Researcher: The target is a glutaredoxin domain-containing protein, or possibly one domain of it: MAKVIMYTTVTCPFCKMQKDYLNSKNIQFSEILVDENPDEAQKMIEISGQMGVPFTIITKDNGLQENILGFDKARIDAALGLANSE

The starting design is a 65-residue minibinder: SMLKRIIKLGFRLAREIVKKAGGKRIKSVTLKNVILRKGTYFLFYVVTFEDGEVVPLTLFIVEPQ

A model of the two together, with the target as the first chain:
């Protein structure tokens, strides 16, 4: 079972779009609001080297991680095994 | 102006960030909106790749004081 962590801000309509998409596919995820959690904002920057959201970390059962920047539906689908959509 | 410099920085960052993350060739980067809230600029970019895919992205840049 993959773990999905999504870094967002409260002022991010694209983050809402991604959350709506994941909910429509019944994908559970954890949301970290970087504008309300300075320590988590620093962690995201250390991991990704950048300040863009949504930033999504998908950790697969084998421990491999996919780091996905922006609402990149194609990469999200591939990482979660949903790659039969367009 | 400060806003103009933030926007120019945002364009550069958006191109670098998406190129690093995806590896695909970028066709265009479009700024859709800018909001300043509580000392932080939020820049709403839409990145279009040459294969036609579109990736929306929000950058947040803290205003220097």
């Amino acid at each position: 079972m993959a773990k999905v962590i999504m870094y967002t801000t409260v002022t991010c309509p694209f983050c809402k779009m991604q959350k709506d998409y994941l909910n429509s596919k019944n994908i559970q995820f954890s949301e970290i609001l970087v504008d309300e959690n300075p320590d988590e904002a620093q962690k995201m920057i250390e991991i990704s080297g950048q300040m863009g959201v949504p930033f999504t970390i998908i950790t697969k059962d084998n421990g491999l991680q996919e780091n996905i920047l922006g609402f990149d539906k194609a990469r999200i689908d591939a990482a979660l095994g949903l790659a039969n959509s367009e | 102006s400060m806003l103009k410099r933030i926007i120019k920085l945002g364009f550069r960052l958006a191109r670098e960030i998406v190129k690093k993350a995806g590896g695909k060739r970028i066709k265009s980067v479009t700024l859709k909106n800018v909001i300043l809230r509580k000392g932080t600029y939020f820049l709403f970019y839409v990145v279009t790749f040459e294969d036609g895919e579109v990736v929306p992205l929000t950058l947040f840049i803290v205003e220097p004081q």

How does it sit on the target?

Modeller: Every structure here is computed, and every effect comes from comparing modelled interfaces, not from measurement. The binder's third strand runs along target loops, with P56, T58 and F60 making backbone hydrogen bonds to target F71, V53 and M51, respectively. The F60 ring lies among target V34, M44, M51 and V53.

On the second strand, F42 meets target T9 and T11, while F44 covers target T11, P13 and F14. In the first helix, I17 rests against target Q50 and L69, and the A21 backbone hydrogen-bonds to target R75.

Researcher: What does T58Q do on the third strand?

Modeller: It leaves predicted binding about the same. Glutamine keeps the backbone bond to target V53, touches target C12 and hydrogen-bonds to target T9, but binder F42 loses its contacts with T9 and T11. These effects may cancel. The starting design remains the incumbent.

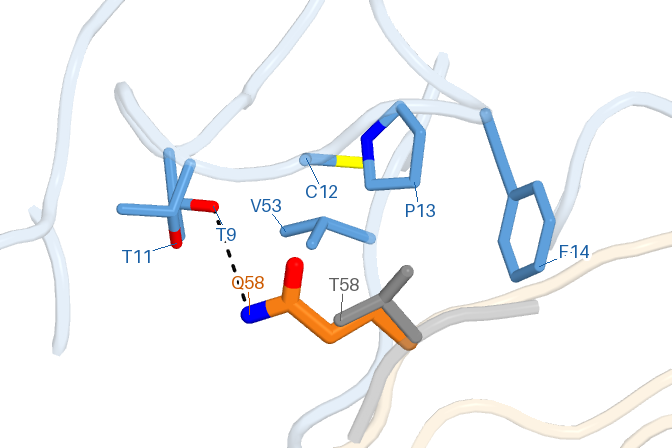
T58Q near target T9, C12 and V53, with the old side chain gray, the new one orange and target residues blue. Only one of the repeated predictions is pictured each time, with dashes for its possible hydrogen bonds; a bond that most other predictions lack is treated as absent in the text.

Researcher: And F42Y, on the second strand?

Modeller: That change is predicted to boost binding. Tyrosine retains the contacts with target T9 and T11 and adds a hydrogen bond to target D35. Its hydroxyl probably suits this polar patch. F42Y is carried forward.

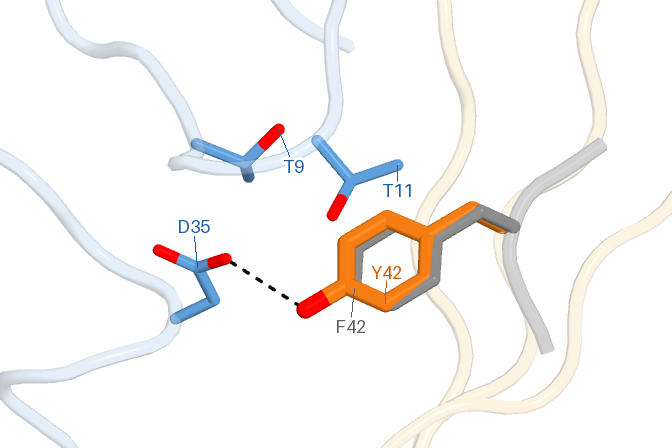
F42Y beside target T9, T11 and D35.

Researcher: How does F60R fare on the third strand?

Modeller: It brings a large predicted loss. Phenylalanine sits in a mostly nonpolar pocket that includes target V34, A41, M44 and M51. With arginine, the binder cannot be placed reliably, plausibly because burying a charge there is costly. F60 stays.

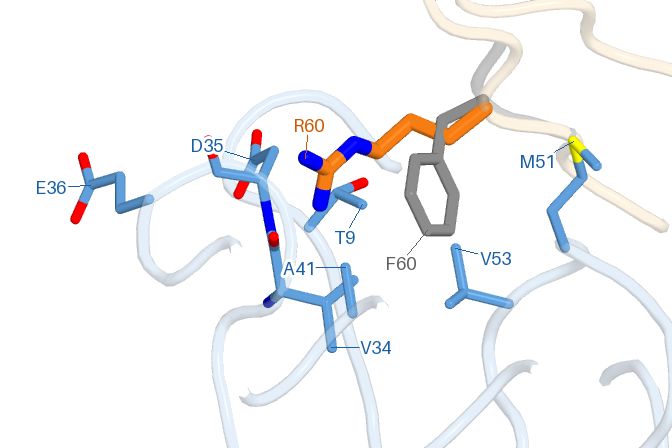
F60R laid onto the earlier design's pose, near target V34, A41, M51 and V53.

Researcher: What about V18M in the first helix?

Modeller: The variant is predicted to bind better and becomes the incumbent. Valine has no consistent target partner, whereas methionine reaches target L69. Binder L57 also gains contacts with target G52 and L69, so the longer side chain may help helix and strand close around that leucine.

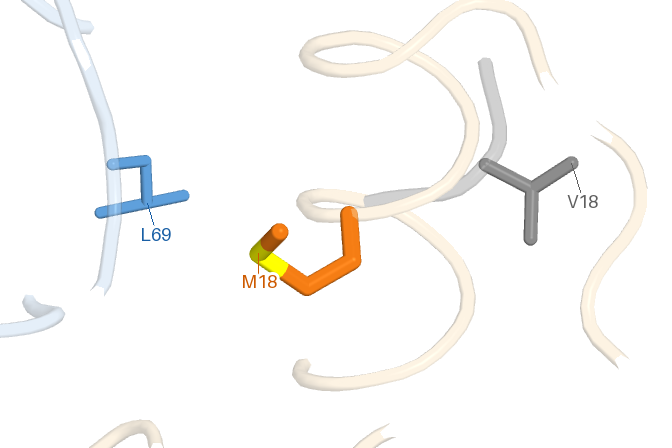
V18M and target L69, with the old binder laid onto the new pose.

Researcher: What does T58Q do on this incumbent?

Modeller: Here it is predicted to diminish binding sharply. Glutamine again hydrogen-bonds to target T9, but binder Y42 loses its bond to target D35, and both Y42 and binder F44 lose touch with target T11. The larger side chain may now disturb a more valuable arrangement, which would explain why one change has different outcomes in different backgrounds. Threonine is retained.

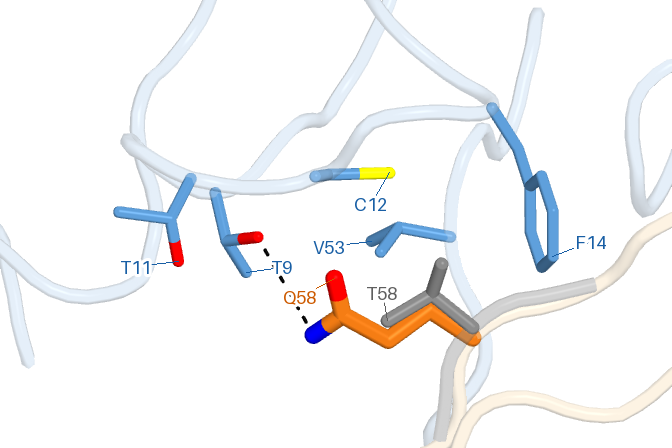
T58Q among target T9, T11, C12 and V53.

Researcher: How about V55I on the third strand?

Modeller: That is a predicted loss, so valine stays. Both side chains lie against target G70 and D72, and the contacts do not explain the difference.

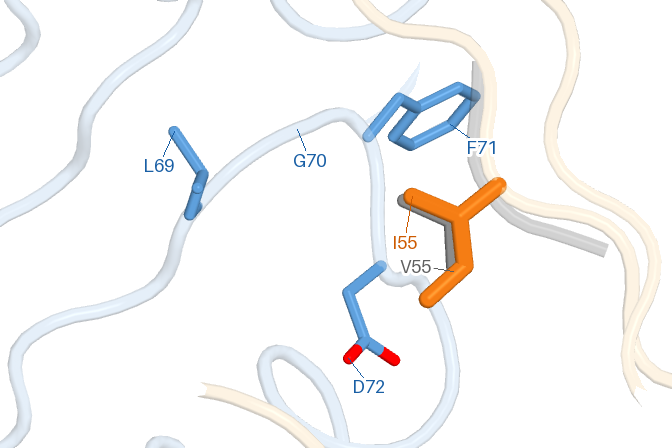
V55I alongside target G70, F71 and D72.

Researcher: What happens with F60L?

Modeller: Predicted binding holds roughly steady. Leucine keeps the backbone bond to target M51 and still touches it and target T9, while giving up target V34, M44 and V53. A smaller hydrophobic side chain apparently suffices, but the incumbent keeps phenylalanine.

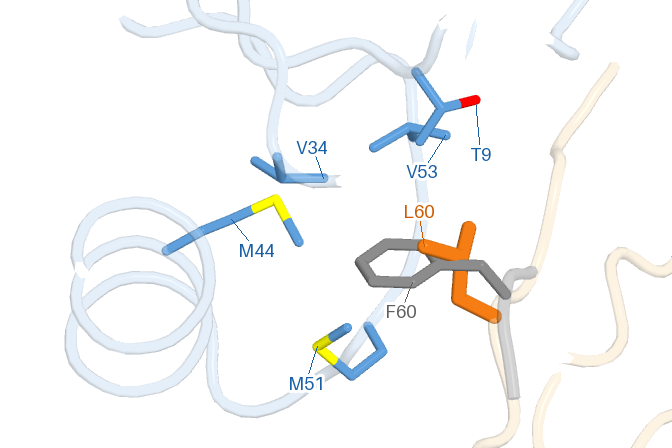
F60L with target T9, V34, M44, M51 and V53.

Researcher: And I17A, in the first helix?

Modeller: This step gives a predicted gain and is carried forward. Isoleucine touches target Q50 and L69, whereas alanine touches only Q50. Losing a contact does not itself explain a gain, though with binder M18 already against L69, less bulk may ease crowding.

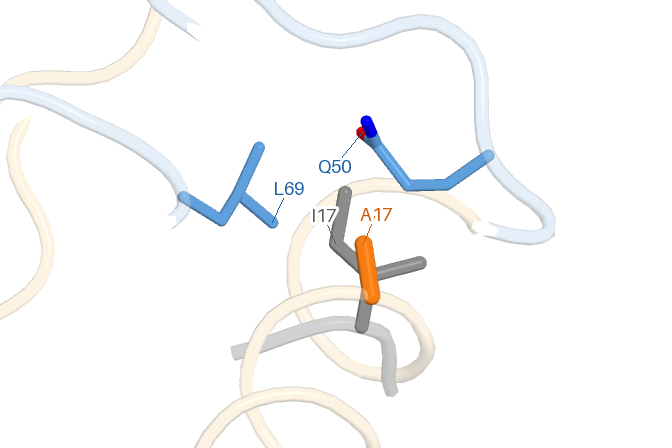
I17A next to target Q50 and L69.

Researcher: What comes of I35L on the first strand?

Modeller: There is no clear change in predicted binding. Leucine rests against target T11, which isoleucine only grazes, but the closer contact seems to add little. Binder I35 remains.

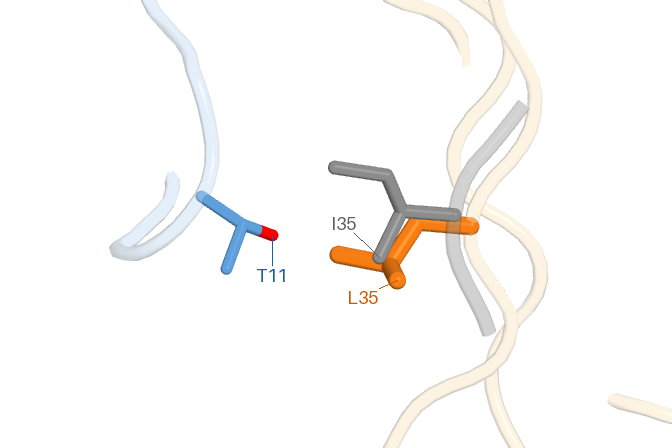
I35L beside target T11.

Researcher: How does A21K fare in the first helix?

Modeller: It is predicted to bind worse. Alanine touches target L69, and its backbone bonds to target R75. Lysine trades both for a salt bridge with target D72. Farther away, binder Y42 loses packing against target D35, and binder F60 exchanges target A41 for G52. The charge pair apparently cannot repay the altered fit, so alanine stays.

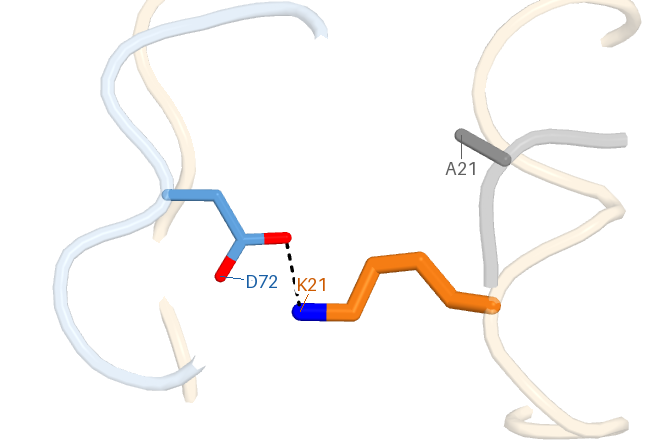
A21K and target D72, with the old binder laid onto the new pose.

Researcher: What about F60S?

Modeller: Binding is predicted to diminish greatly, and the change is dropped. Phenylalanine contacts target V34, A41, M44 and M51, while the serine variant has no dependable placement. Taken with arginine and leucine, this suggests that the pocket needs nonpolar bulk.

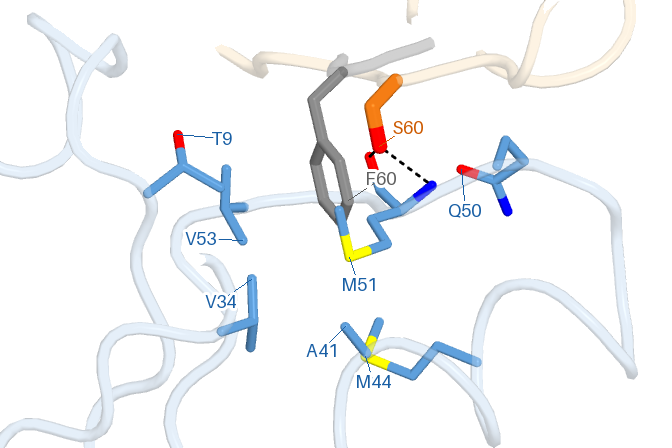
F60S amid target V34, A41, M44 and M51.

Researcher: What does K38R do in the binder's loop?

Modeller: It is essentially neutral for predicted binding. Neither positively charged side chain makes a lasting contact with the target, which probably explains the indifference. Lysine is kept.

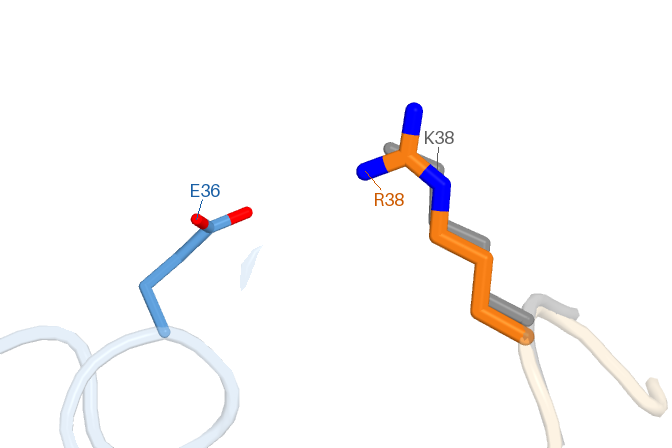
K38R with target E36.

Researcher: And E53I on the third strand?

Modeller: The variant is predicted to bind about as well as the incumbent. Glutamate brushes target A74, and isoleucine brushes target D72. Removing a negative charge near that aspartate might seem useful, but the position appears too peripheral to matter. E53 stays.

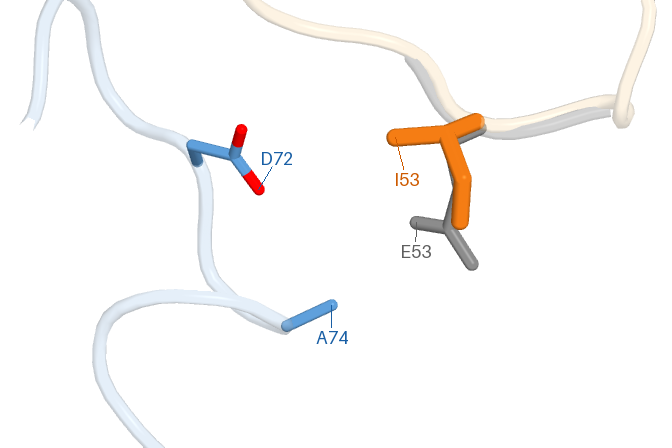
E53I near target D72 and A74.

Researcher: What happens with Y45D on the second strand?

Modeller: The predicted loss is large, so tyrosine stays. It only skims target F14, yet with aspartate the complex has no trustworthy arrangement. So slight a contact does not explain the result. The ring may instead support the binder's own fold.

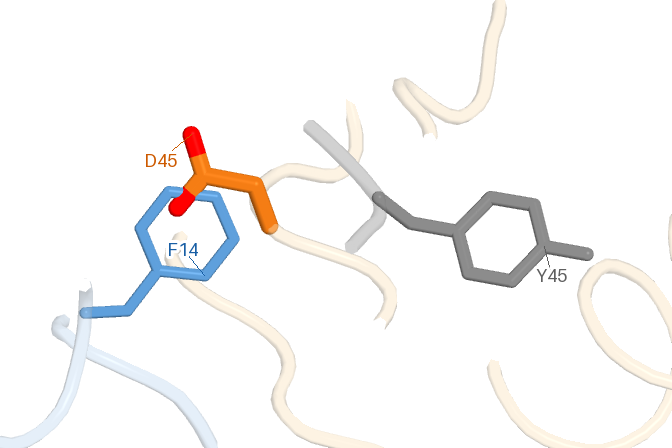
Y45D laid onto the earlier design's pose, near target F14.

Researcher: How about its neighbour, with F44L?

Modeller: Predicted binding hardly moves. Leucine keeps the contacts with target P13 and F14 and lets go of target T11, which binder I35 picks up. The aromatic ring seems dispensable, though the incumbent is unchanged.

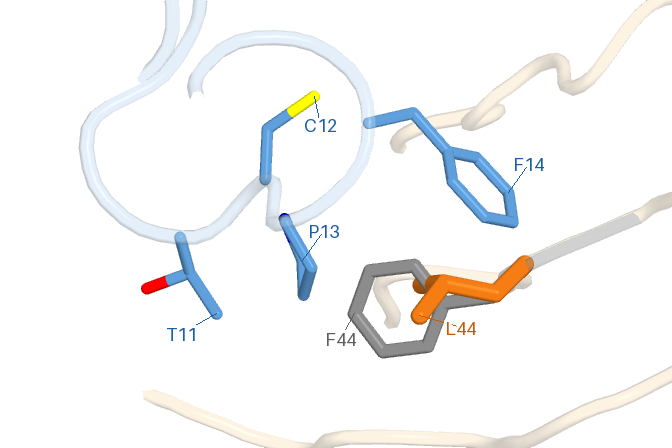
F44L facing target T11, P13 and F14.

Researcher: And F44D?

Modeller: It is predicted to boost binding and joins the incumbent. Aspartate also touches target P13 and F14 without T11. Elsewhere, binder Y42, L57 and T58 lose packing against target T11, G52 and V53, respectively, so the contacts do not account for the gain. One possibility is that a negative charge suits the start of the target helix at P13 and F14, an attraction neither phenylalanine nor leucine offers.

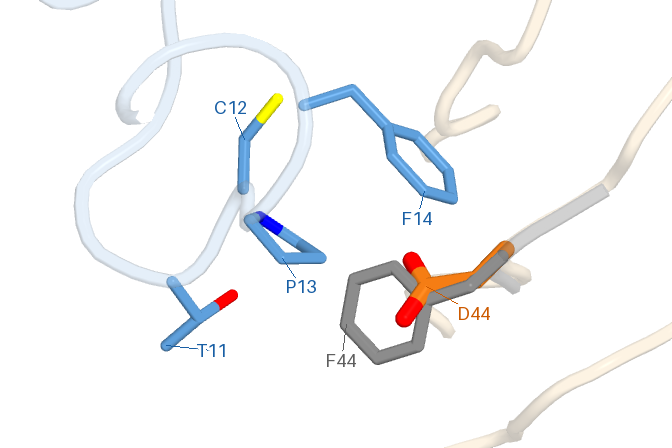
F44D facing target T11, C12, P13 and F14.

Researcher: What does K20T do in the first helix?

Modeller: That variant is predicted to bind far worse, so lysine stays. Lysine lightly touches target S48 and G49, while threonine has no regular partner. Binder A21 loses both target L69 and its backbone bond to target R75, and binder Y42 loses target T9, although binder F60 gains target G52. Threonine is less suited to helices and may alter how this one sits.

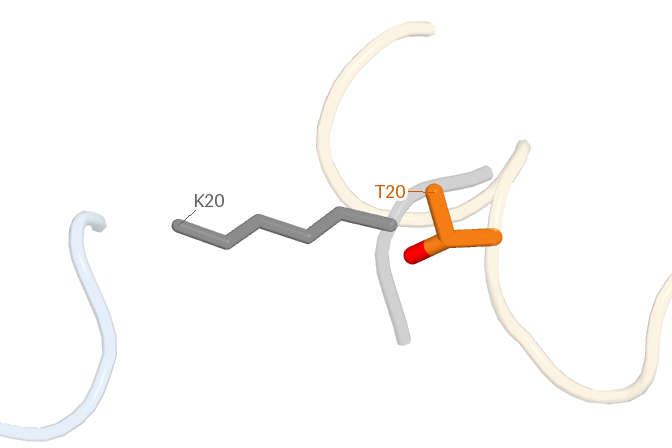
K20T with the old binder laid onto the new pose and no target residue close enough to be drawn.

Researcher: Which design ranks best overall?

Modeller: The one carrying I17A+V18M+F42Y+F44D, which is predicted to bind far better than the start and has a confidently modelled interface: SMLKRIIKLGFRLAREAMKKAGGKRIKSVTLKNVILRKGTYYLDYVVTFEDGEVVPLTLFIVEPQ

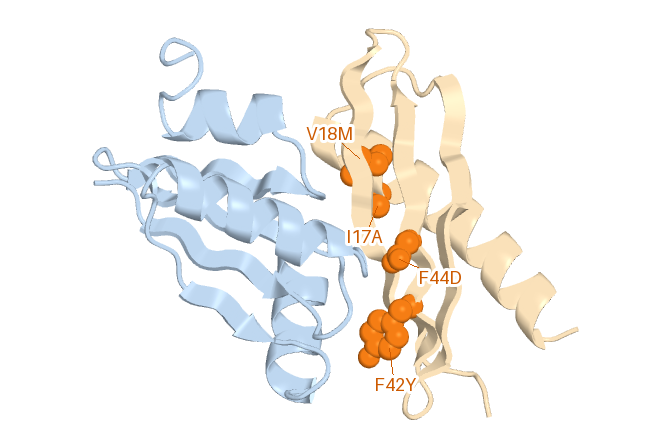
The whole final complex, with the target pale blue, the binder pale orange and the side chains of I17A+V18M+F42Y+F44D as orange spheres.

Researcher: What does this target want from a binder?

Modeller: The predictions favor a strand whose positions 56, 58 and 60 make backbone hydrogen bonds to target F71, V53 and M51. Along it, they favor valine at 55, threonine at 58 and a sizeable hydrophobic residue, phenylalanine or leucine, at 60.

In the binder's helix, they favor methionine at 18 against target L69, with small alanines at 17 and 21. On the second strand, they favor aspartate at 44 beside target P13 and F14, and tyrosine at 42 beside target T9, although its hydrogen bond to target D35 is absent from the final model.

They argue against arginine or serine at 60, isoleucine at 55, lysine at 21, and glutamine at 58 once binder Y42 and M18 are present. They also favor keeping binder K20 and Y45: both make little contact with the target, yet K20T and Y45D each bring a large predicted loss.